Tuning a minibinder against an archaeal ribonuclease HI family protein

The target is a ribonuclease HI family protein from a Nitrososphaeria archaeon. The binding site runs along an exposed beta strand and the helix beside it, with hydrophobic side chains between the two and several lysines around the rim.

Target sequence: MQTNHGTQELSEVEIYVDGASRGNPGPAGIGVVLKFDSKTICFKKFIGNKTNNEAEYLALLEGLKLAIGINAKKVKVFSDSELIIKQLKGEFSVKETRLSKLYSKVKELERLLNIEYFYIPRESNKLADELANEAIDEGR

The starting binder, 74 residues long: NPPFRALFPPSDRIRIEGPEAALADARRALERSEDRDPEYRRMAEDLLARVERALERGDSRVEMPPSYLDLLVQ

Predicted complex (target, then binder):
């Protein structure tokens, strides 16, 4: 990891993302948990009327913006949406127009970051889920 | 990299879990602010004040604008 004579470390950040919607579409929120240097940073936002998949992409977009803002070079993304993970890995196509626009925005940000995408079960994404639901409850 | 201000509206907030995790970084940011523009200094002063206030009150969380993340990075 560390060189013998220098402190050159790859800046690595983990982000956990979740989108929630009360209806499909319905009042929606996003939650993001950013982890680096033993810190846990939480972000939540009410995003108005969105589908669940739109909320999932928006949560990822905001998470990547946080990572860019701190000059992260390598990012591990964790999501409980199998669909968006497979789409972002190129295993599924994105055909719906609104999702395709959000997908394209994520791909633009990928040019600035080295990203790995991981699918995780919902039980492993509880804090991001709580943040997303708090955002809905507070923003309605 | 675009500036944080362009990425997030000023009304957005982040929350750090546990003010102790940010104390050393807040102190370092203030120390480094001597050579920085006045806006950087004001942000560093505000961050340290928020962290110290939370520690004094026993709060488990500290809210701040997203742009303050830059102060938490080495």
């Amino acid at each position: 990891m560390q060189t013998n004579h220098g402190t050159q470390e790859l800046s690595e950040v983990e982000i956990y993302v979740d989108g929630a919607s009360r209806g499909n579409p319905g009042p929606a929120g996003i939650g993001v948990v950013l982890k680096f240097d033993s810190k846990t940073i939480c972000f939540k936002k009410f995003i108005g009327n969105k589908t669940n998949n739109e909320a999932e992409y928006l949560a990822l977009l905001e998470g990547l913006k946080l990572a860019i803002g701190i000059n992260a070079k390598k990012v591990k993304v964790f999501s409980d949406s199998e669909l968006i993970i497979k789409q972002l890995k190129g295993e599924f196509s994105v055909k719906e127009t609104r999702l395709s626009k959000l997908y394209s925005k994520v791909k633009e940000l990928e040019r600035l970051l080295n990203i790995e995408y991981f699918y995780i079960p919902r039980e492993s994404n509880k804090l991001a889920d709580e943040l997303a639901n708090e955002a809905i409850d507070e923003g309605r | 990299n675009p500036p944080f201000r362009a990425l997030f509206p000023p009304s957005d907030r982040i929350r750090i879990e546990g003010p102790e995790a940010a104390l050393a970084d807040a102190r370092r940011a203030l120390e480094r602010s001597e050579d920085r523009d006045p806006e950087y200094r004001r942000m560093a002063e505000d961050l340290l004040a928020r962290v110290e206030r939370a520690l004094e009150r026993g709060d488990s969380r500290v809210e701040m604008p997203p742009s303050y993340l830059d102060l938490l990075v080495q």

The binder's first strand pairs with the target's backbone at Thr40 and Cys42. Its opening loop lies along the target helix carrying Lys65, Leu66 and Ile68, while its third helix covers target Phe36, Ile41 and Ile70. All structures and binding effects here are predicted by computer, and none is measured. Each trial mutates the working design, meaning the best one so far.

Trial 1 is F8L, which is expected to be a much weaker binder. In the opening loop, Phe8 rests against target Phe43, Lys65 and Leu66, bridging strand and helix. Leucine reaches only Leu66, and binder Phe4 and Asp12 also lose packing. The large ring seems necessary to span this gap, and it stays.

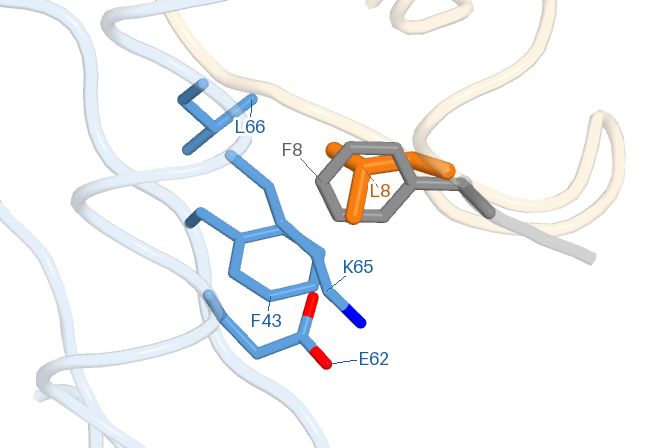
F8L, with the old side chain in gray, the new one in orange, and target Phe43, Glu62, Lys65 and Leu66 in blue. Each close-up shows one of several predicted models, with close polar atoms joined by dashes; the discussion ignores those that don't recur across predictions.

With P2I, trial 2 is expected to give a stronger binder. The loop's proline has no consistent target contact, whereas isoleucine lies against target Ile68, probably shielding some hydrophobic surface from water. P2I enters the working design.

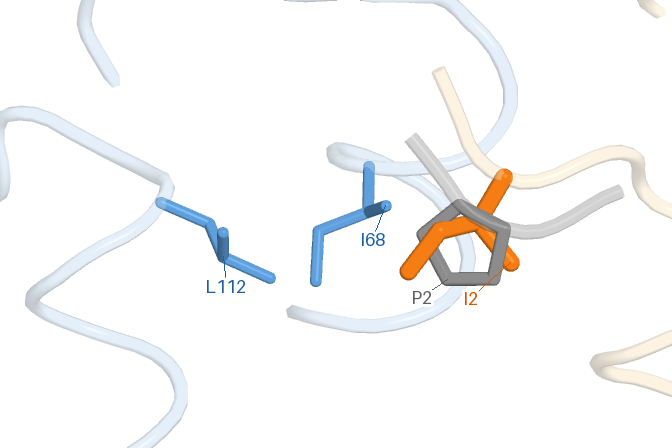
P2I beside target Ile68 and Leu112.

Trial 3 combines F4G and L72D, and a far weaker binder is expected. Binder Phe4 had covered target Leu66, Gly69 and Ile70, while Leu72, in the third helix, leaned on target Lys39. The variant cannot be placed reliably, so its contacts are unknown. Losing two hydrophobic side chains is a plausible cause, but their shares cannot be separated. Both mutations are dropped.

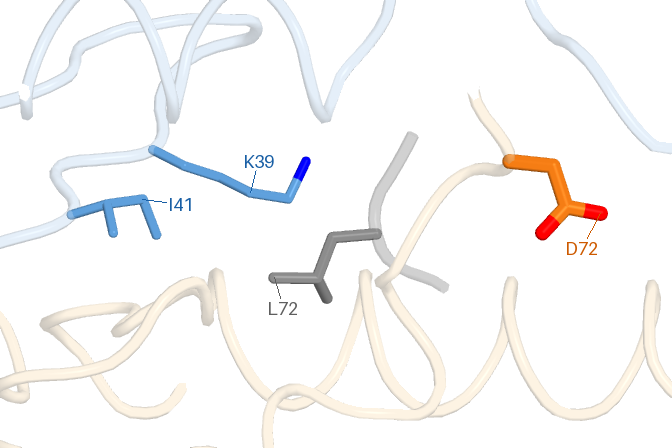
L72D near target Lys39 and Ile41, with the variant overlaid on the earlier pose.

N1Q, in trial 4, is expected to bind about as well as the working design. Either amide at the binder's tip only grazes target Asn71, so the extra length has little to act on. Asn1 remains.

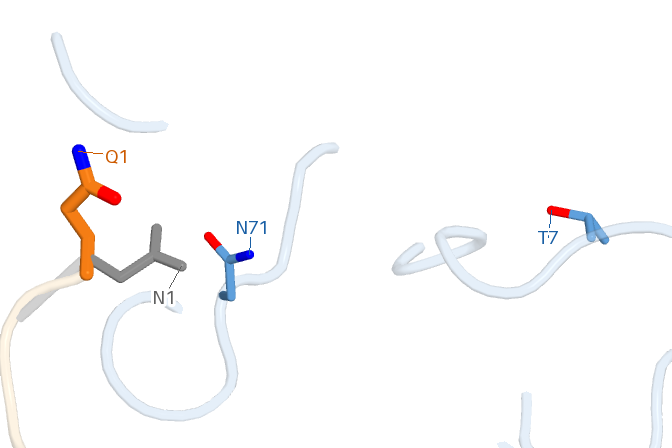
N1Q with target Thr7 and Asn71.

Trial 5 makes D70Q, and predicted binding is essentially unchanged. Both side chains merely brush target Gly69 from the third helix. Elsewhere, binder Leu69 picks up target Leu34 and Leu66 while binder Ile2 and Phe4 lose packing, shifts that may cancel. The mutation is not kept.

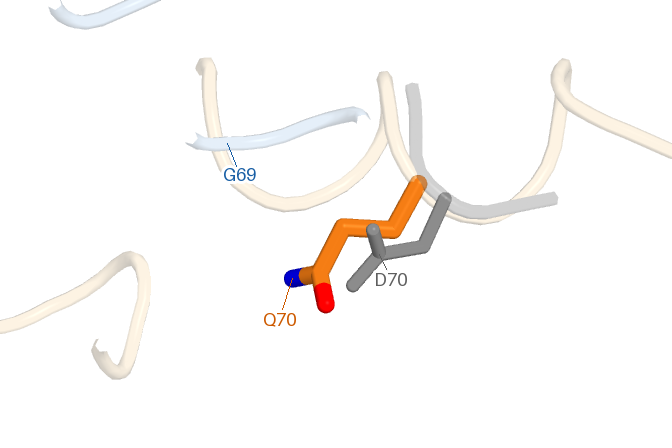
D70Q next to target Gly69.

In trial 6, D12L is expected to make a much weaker binder. Loop residue Asp12 touches target Phe43 and forms a salt bridge with target Lys45. Leucine keeps the ring contact but cannot pair with the charge, and binder Ile2, Phe4 and Phe8 each lose a contact. The negative charge appears more valuable here than added hydrophobic surface, and Asp12 stays.

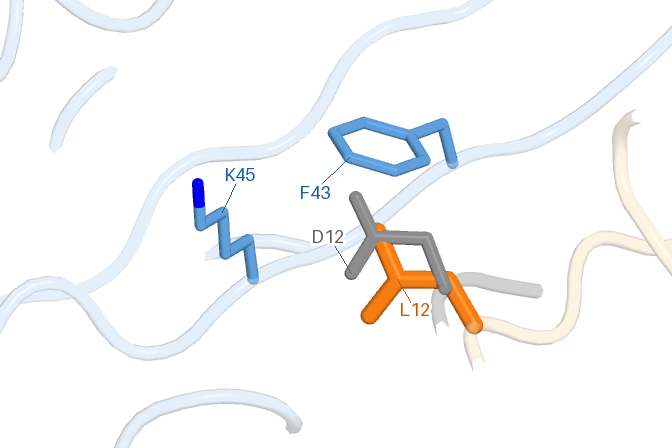
D12L with target Phe43 and Lys45.

Trial 7, E17H, also yields what is expected to be a much weaker binder. On the binder's strand, Glu17 makes a backbone hydrogen bond to target Thr40 and lies across Thr40 and Cys42. With histidine the bond is gone, both contacts become marginal, and the opening loop loses packing. The stiff ring may fit poorly where the strands meet. It is discarded.

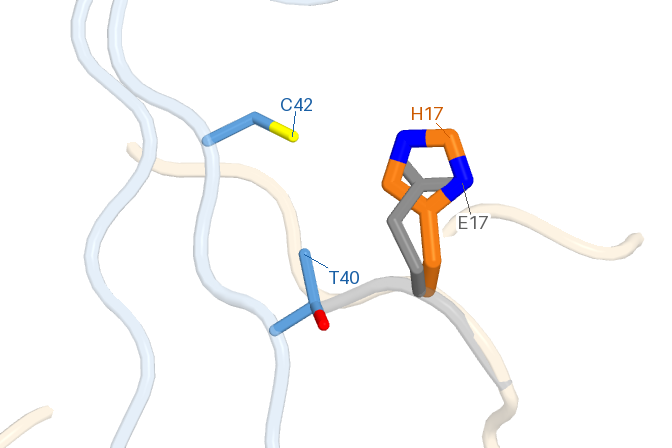
E17H opposite target Thr40 and Cys42.

Trial 8 tries Q74Y, with no appreciable change expected in binding. The binder's last residue goes from skimming target Gln8 to having no lasting partner, so the ring apparently finds nothing to cover. A few hydrophobic contacts elsewhere lapse without evident cost. Gln74 is retained.

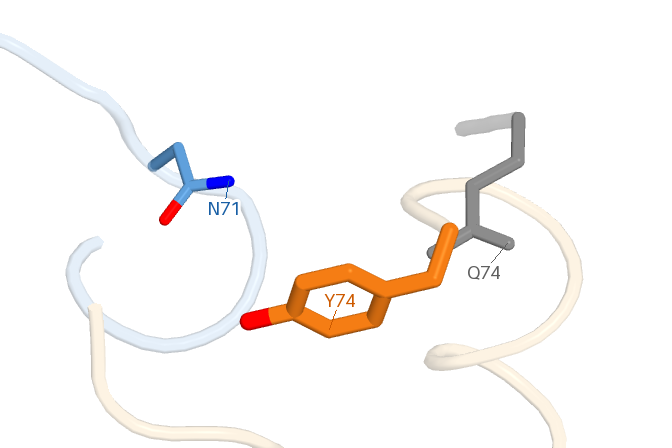
Q74Y near target Asn71, with the old binder overlaid on the new pose.

The D25Q variant of trial 9 is expected to be a weaker binder. From the first helix, Asp25 forms a salt bridge with target Lys39. Neutral glutamine loses that contact, and the bridge from binder Arg15 to target Glu134 goes too. Lost charge pairing is the likely explanation, and the aspartate stays.

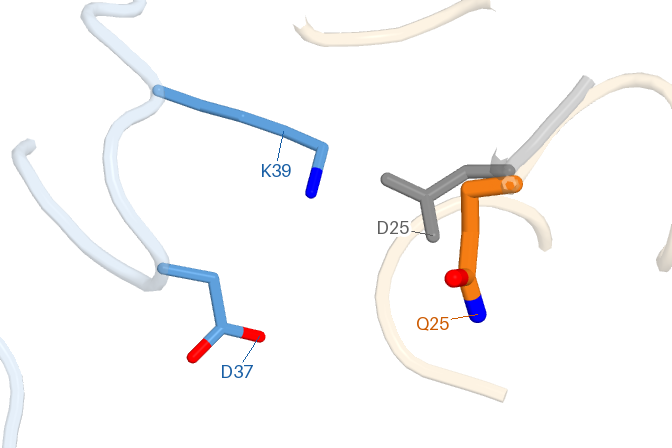
D25Q with target Asp37 and Lys39.

Trial 10 introduces R36Y, and the prediction is a far weaker binder. Neither residue at this loop position holds a contact with the target, so the interface does not explain the result. The working design keeps Arg36.

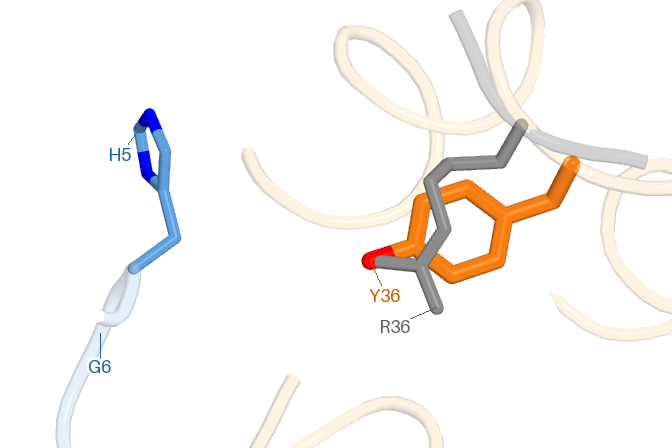
R36Y with target His5 and Gly6.

Trial 11 pairs I16L with L72E and is expected to produce a much weaker binder. Beforehand, strand residue Ile16 sits against target Ile41, and binder Leu72 against target Lys39. Afterward there is no dependable pose. Altered branching on the strand, the new charge on the helix, or both could be responsible, and neither is kept. An acid placed near a lysine does not guarantee a gain.

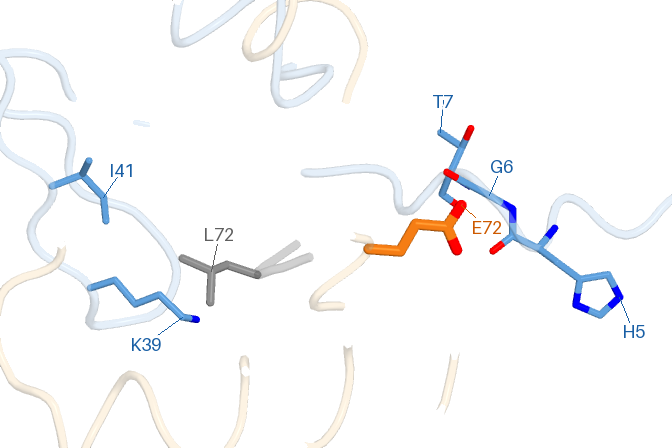
L72E overlaid on the earlier pose, with target His5, Gly6, Thr7, Lys39 and Ile41.

Trial 12 pairs F4L with E17L and is expected to produce a stronger binder. In the loop, Leu4 still covers target Leu66 and Gly69, though no longer Ile70. On the strand, Leu17 preserves the backbone bond to target Thr40 and the packing against Thr40 and Cys42, while binder Arg15 stops packing against Cys42. Leucine may suit those uncharged neighbors better than glutamate, but neither mutation can be credited alone. Both join the working design.

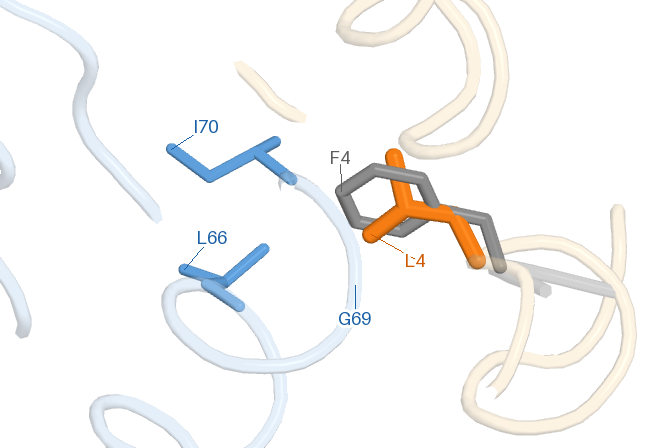
F4L against target Leu66, Gly69 and Ile70.

D25E and L72Y come together in trial 13, where a far weaker binder is expected. Both original residues engage target Lys39, Asp25 by charge and Leu72 by packing. Larger replacements might crowd that lysine, but the variant's placement is too uncertain to tell. Both are set aside.

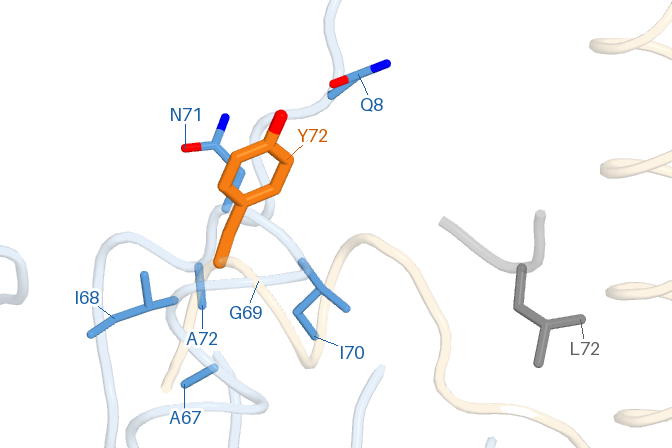
L72Y overlaid on the earlier pose, with target Gln8 and the stretch from Ala67 to Ala72.

For trial 14, F8I with L17A, the expectation is a much weaker binder. Ile8 holds target Lys65 and Leu66 but misses Phe43, as leucine did in trial 1. Ala17 keeps its backbone bond but falls short of target Cys42. Target Ile68 also trades binder Ile2 for Leu7. Reduced reach at either mutated position could account for the loss, and the working design is unchanged.

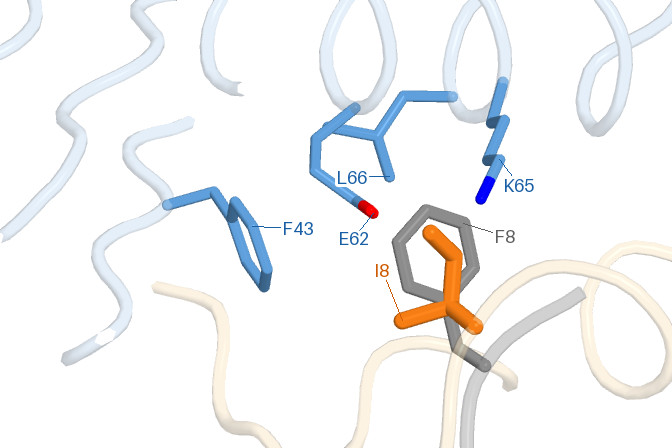
F8I with target Phe43, Glu62, Lys65 and Leu66.

Trial 15 makes L72I and Q74V, and this variant is expected to be a much weaker binder. Binder Leu72 had rested on target Lys39, with Gln74 only brushing target Thr7 and Gln8. No trustworthy pose emerges for the variant. Since position 74 tolerated tyrosine, suspicion falls on isoleucine, whose branching suits helices less well than leucine's, though the trial does not isolate it. Neither mutation is carried forward.

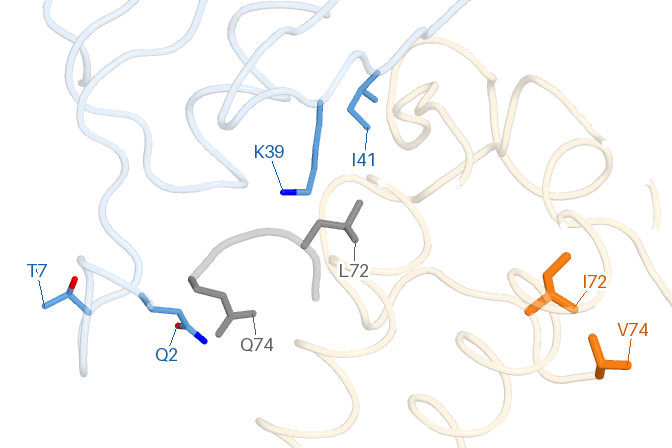
L72I and Q74V overlaid on the earlier pose, with target Gln2, Thr7, Lys39 and Ile41.

P66V, in trial 16, is expected to give a stronger binder. The proline in the third helix makes no persistent target contact, but valine meets target Phe43, the ring that binder Phe8 also touches. Burying that ring more fully probably helps. Val66 becomes part of the working design.

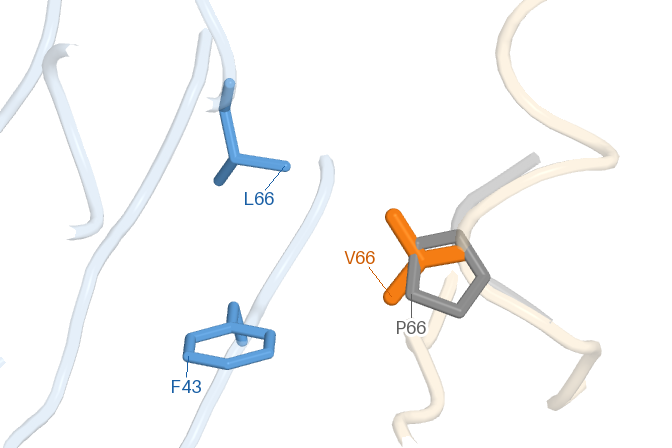
P66V with target Phe43 and Leu66.

Trial 17 is Q74H, expected to be a comparable binder. Glutamine has no regular partner in this model, and histidine makes only glancing contact with target Thr7, Gln8 and Asp37, apparently too little to matter. Gln74 stays.

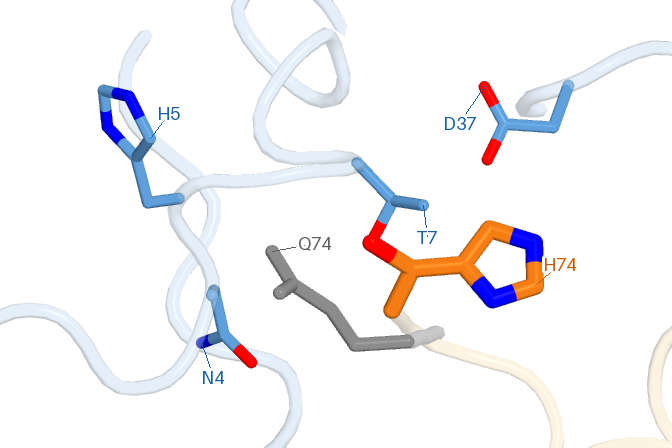
Q74H near target Asn4, His5, Thr7 and Asp37.

Trial 18 combines L17K and V66A, giving what is expected to be a far weaker binder. Lys17 retains leucine's backbone bond and packing partners, while Ala66 loses target Phe43. Binder Ile14 and Leu69 gain some packing, and binder Asp25 loses some. The shortened residue 66 is a plausible cause, but a new positive charge beside a lysine-rich target strand could also contribute. Both are dropped.

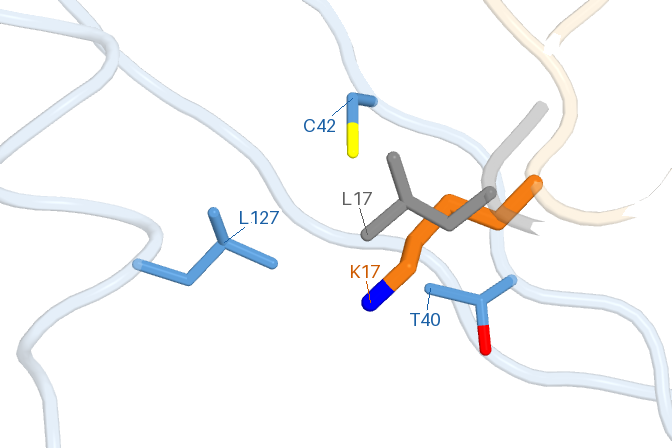
L17K with target Thr40, Cys42 and Leu127.

The best design overall is the one from trial 16, carrying P2I, F4L, E17L and P66V. It is expected to be a much stronger binder than the start, and its interface is predicted with confidence.

Final sequence: NIPLRALFPPSDRIRILGPEAALADARRALERSEDRDPEYRRMAEDLLARVERALERGDSRVEMPVSYLDLLVQ

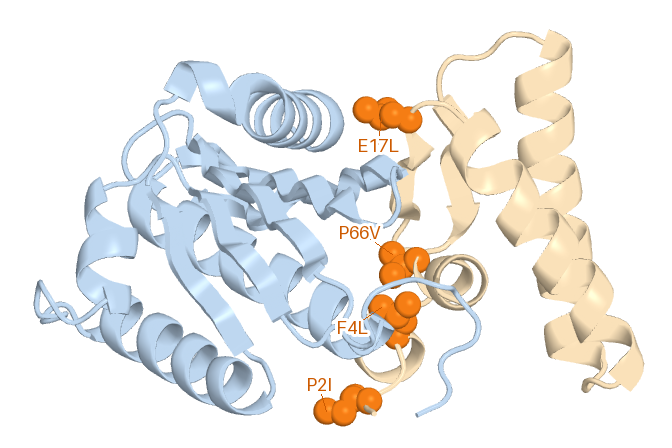
The final complex, with the target in pale blue, the binder in pale orange, and side chains that differ from the start as orange spheres.

Against this target, the predictions favor hydrophobic cover across the helix and strand. Binder Ile2, Leu4 and Leu7 line the target helix, Phe8 and Val66 meet target Phe43, and Leu69 and Val73 cover target Phe36 and Ile70. Position 8 does best with its aromatic ring, whereas leucine suffices at position 4. They also favor intact strand pairing through binder Arg15 and Leu17, with Ile14 and Ile16 against target Ile41. At position 17, the preferred design has a nonpolar side chain long enough to reach target Cys42. At the rim, aspartates are favored at binder positions 12 and 25, facing target Lys45 and Lys39.

The predictions argue against removing those charges, shrinking residues 8 or 66, placing histidine at 17 and, for unclear reasons, placing tyrosine at 36. Binder Leu72 is also best left alone: every variant replacing it fares far worse, although it is never mutated singly and shows no steady contact in the final model. The substitutions tried on their own at positions 1, 70 and 74 make little predicted difference.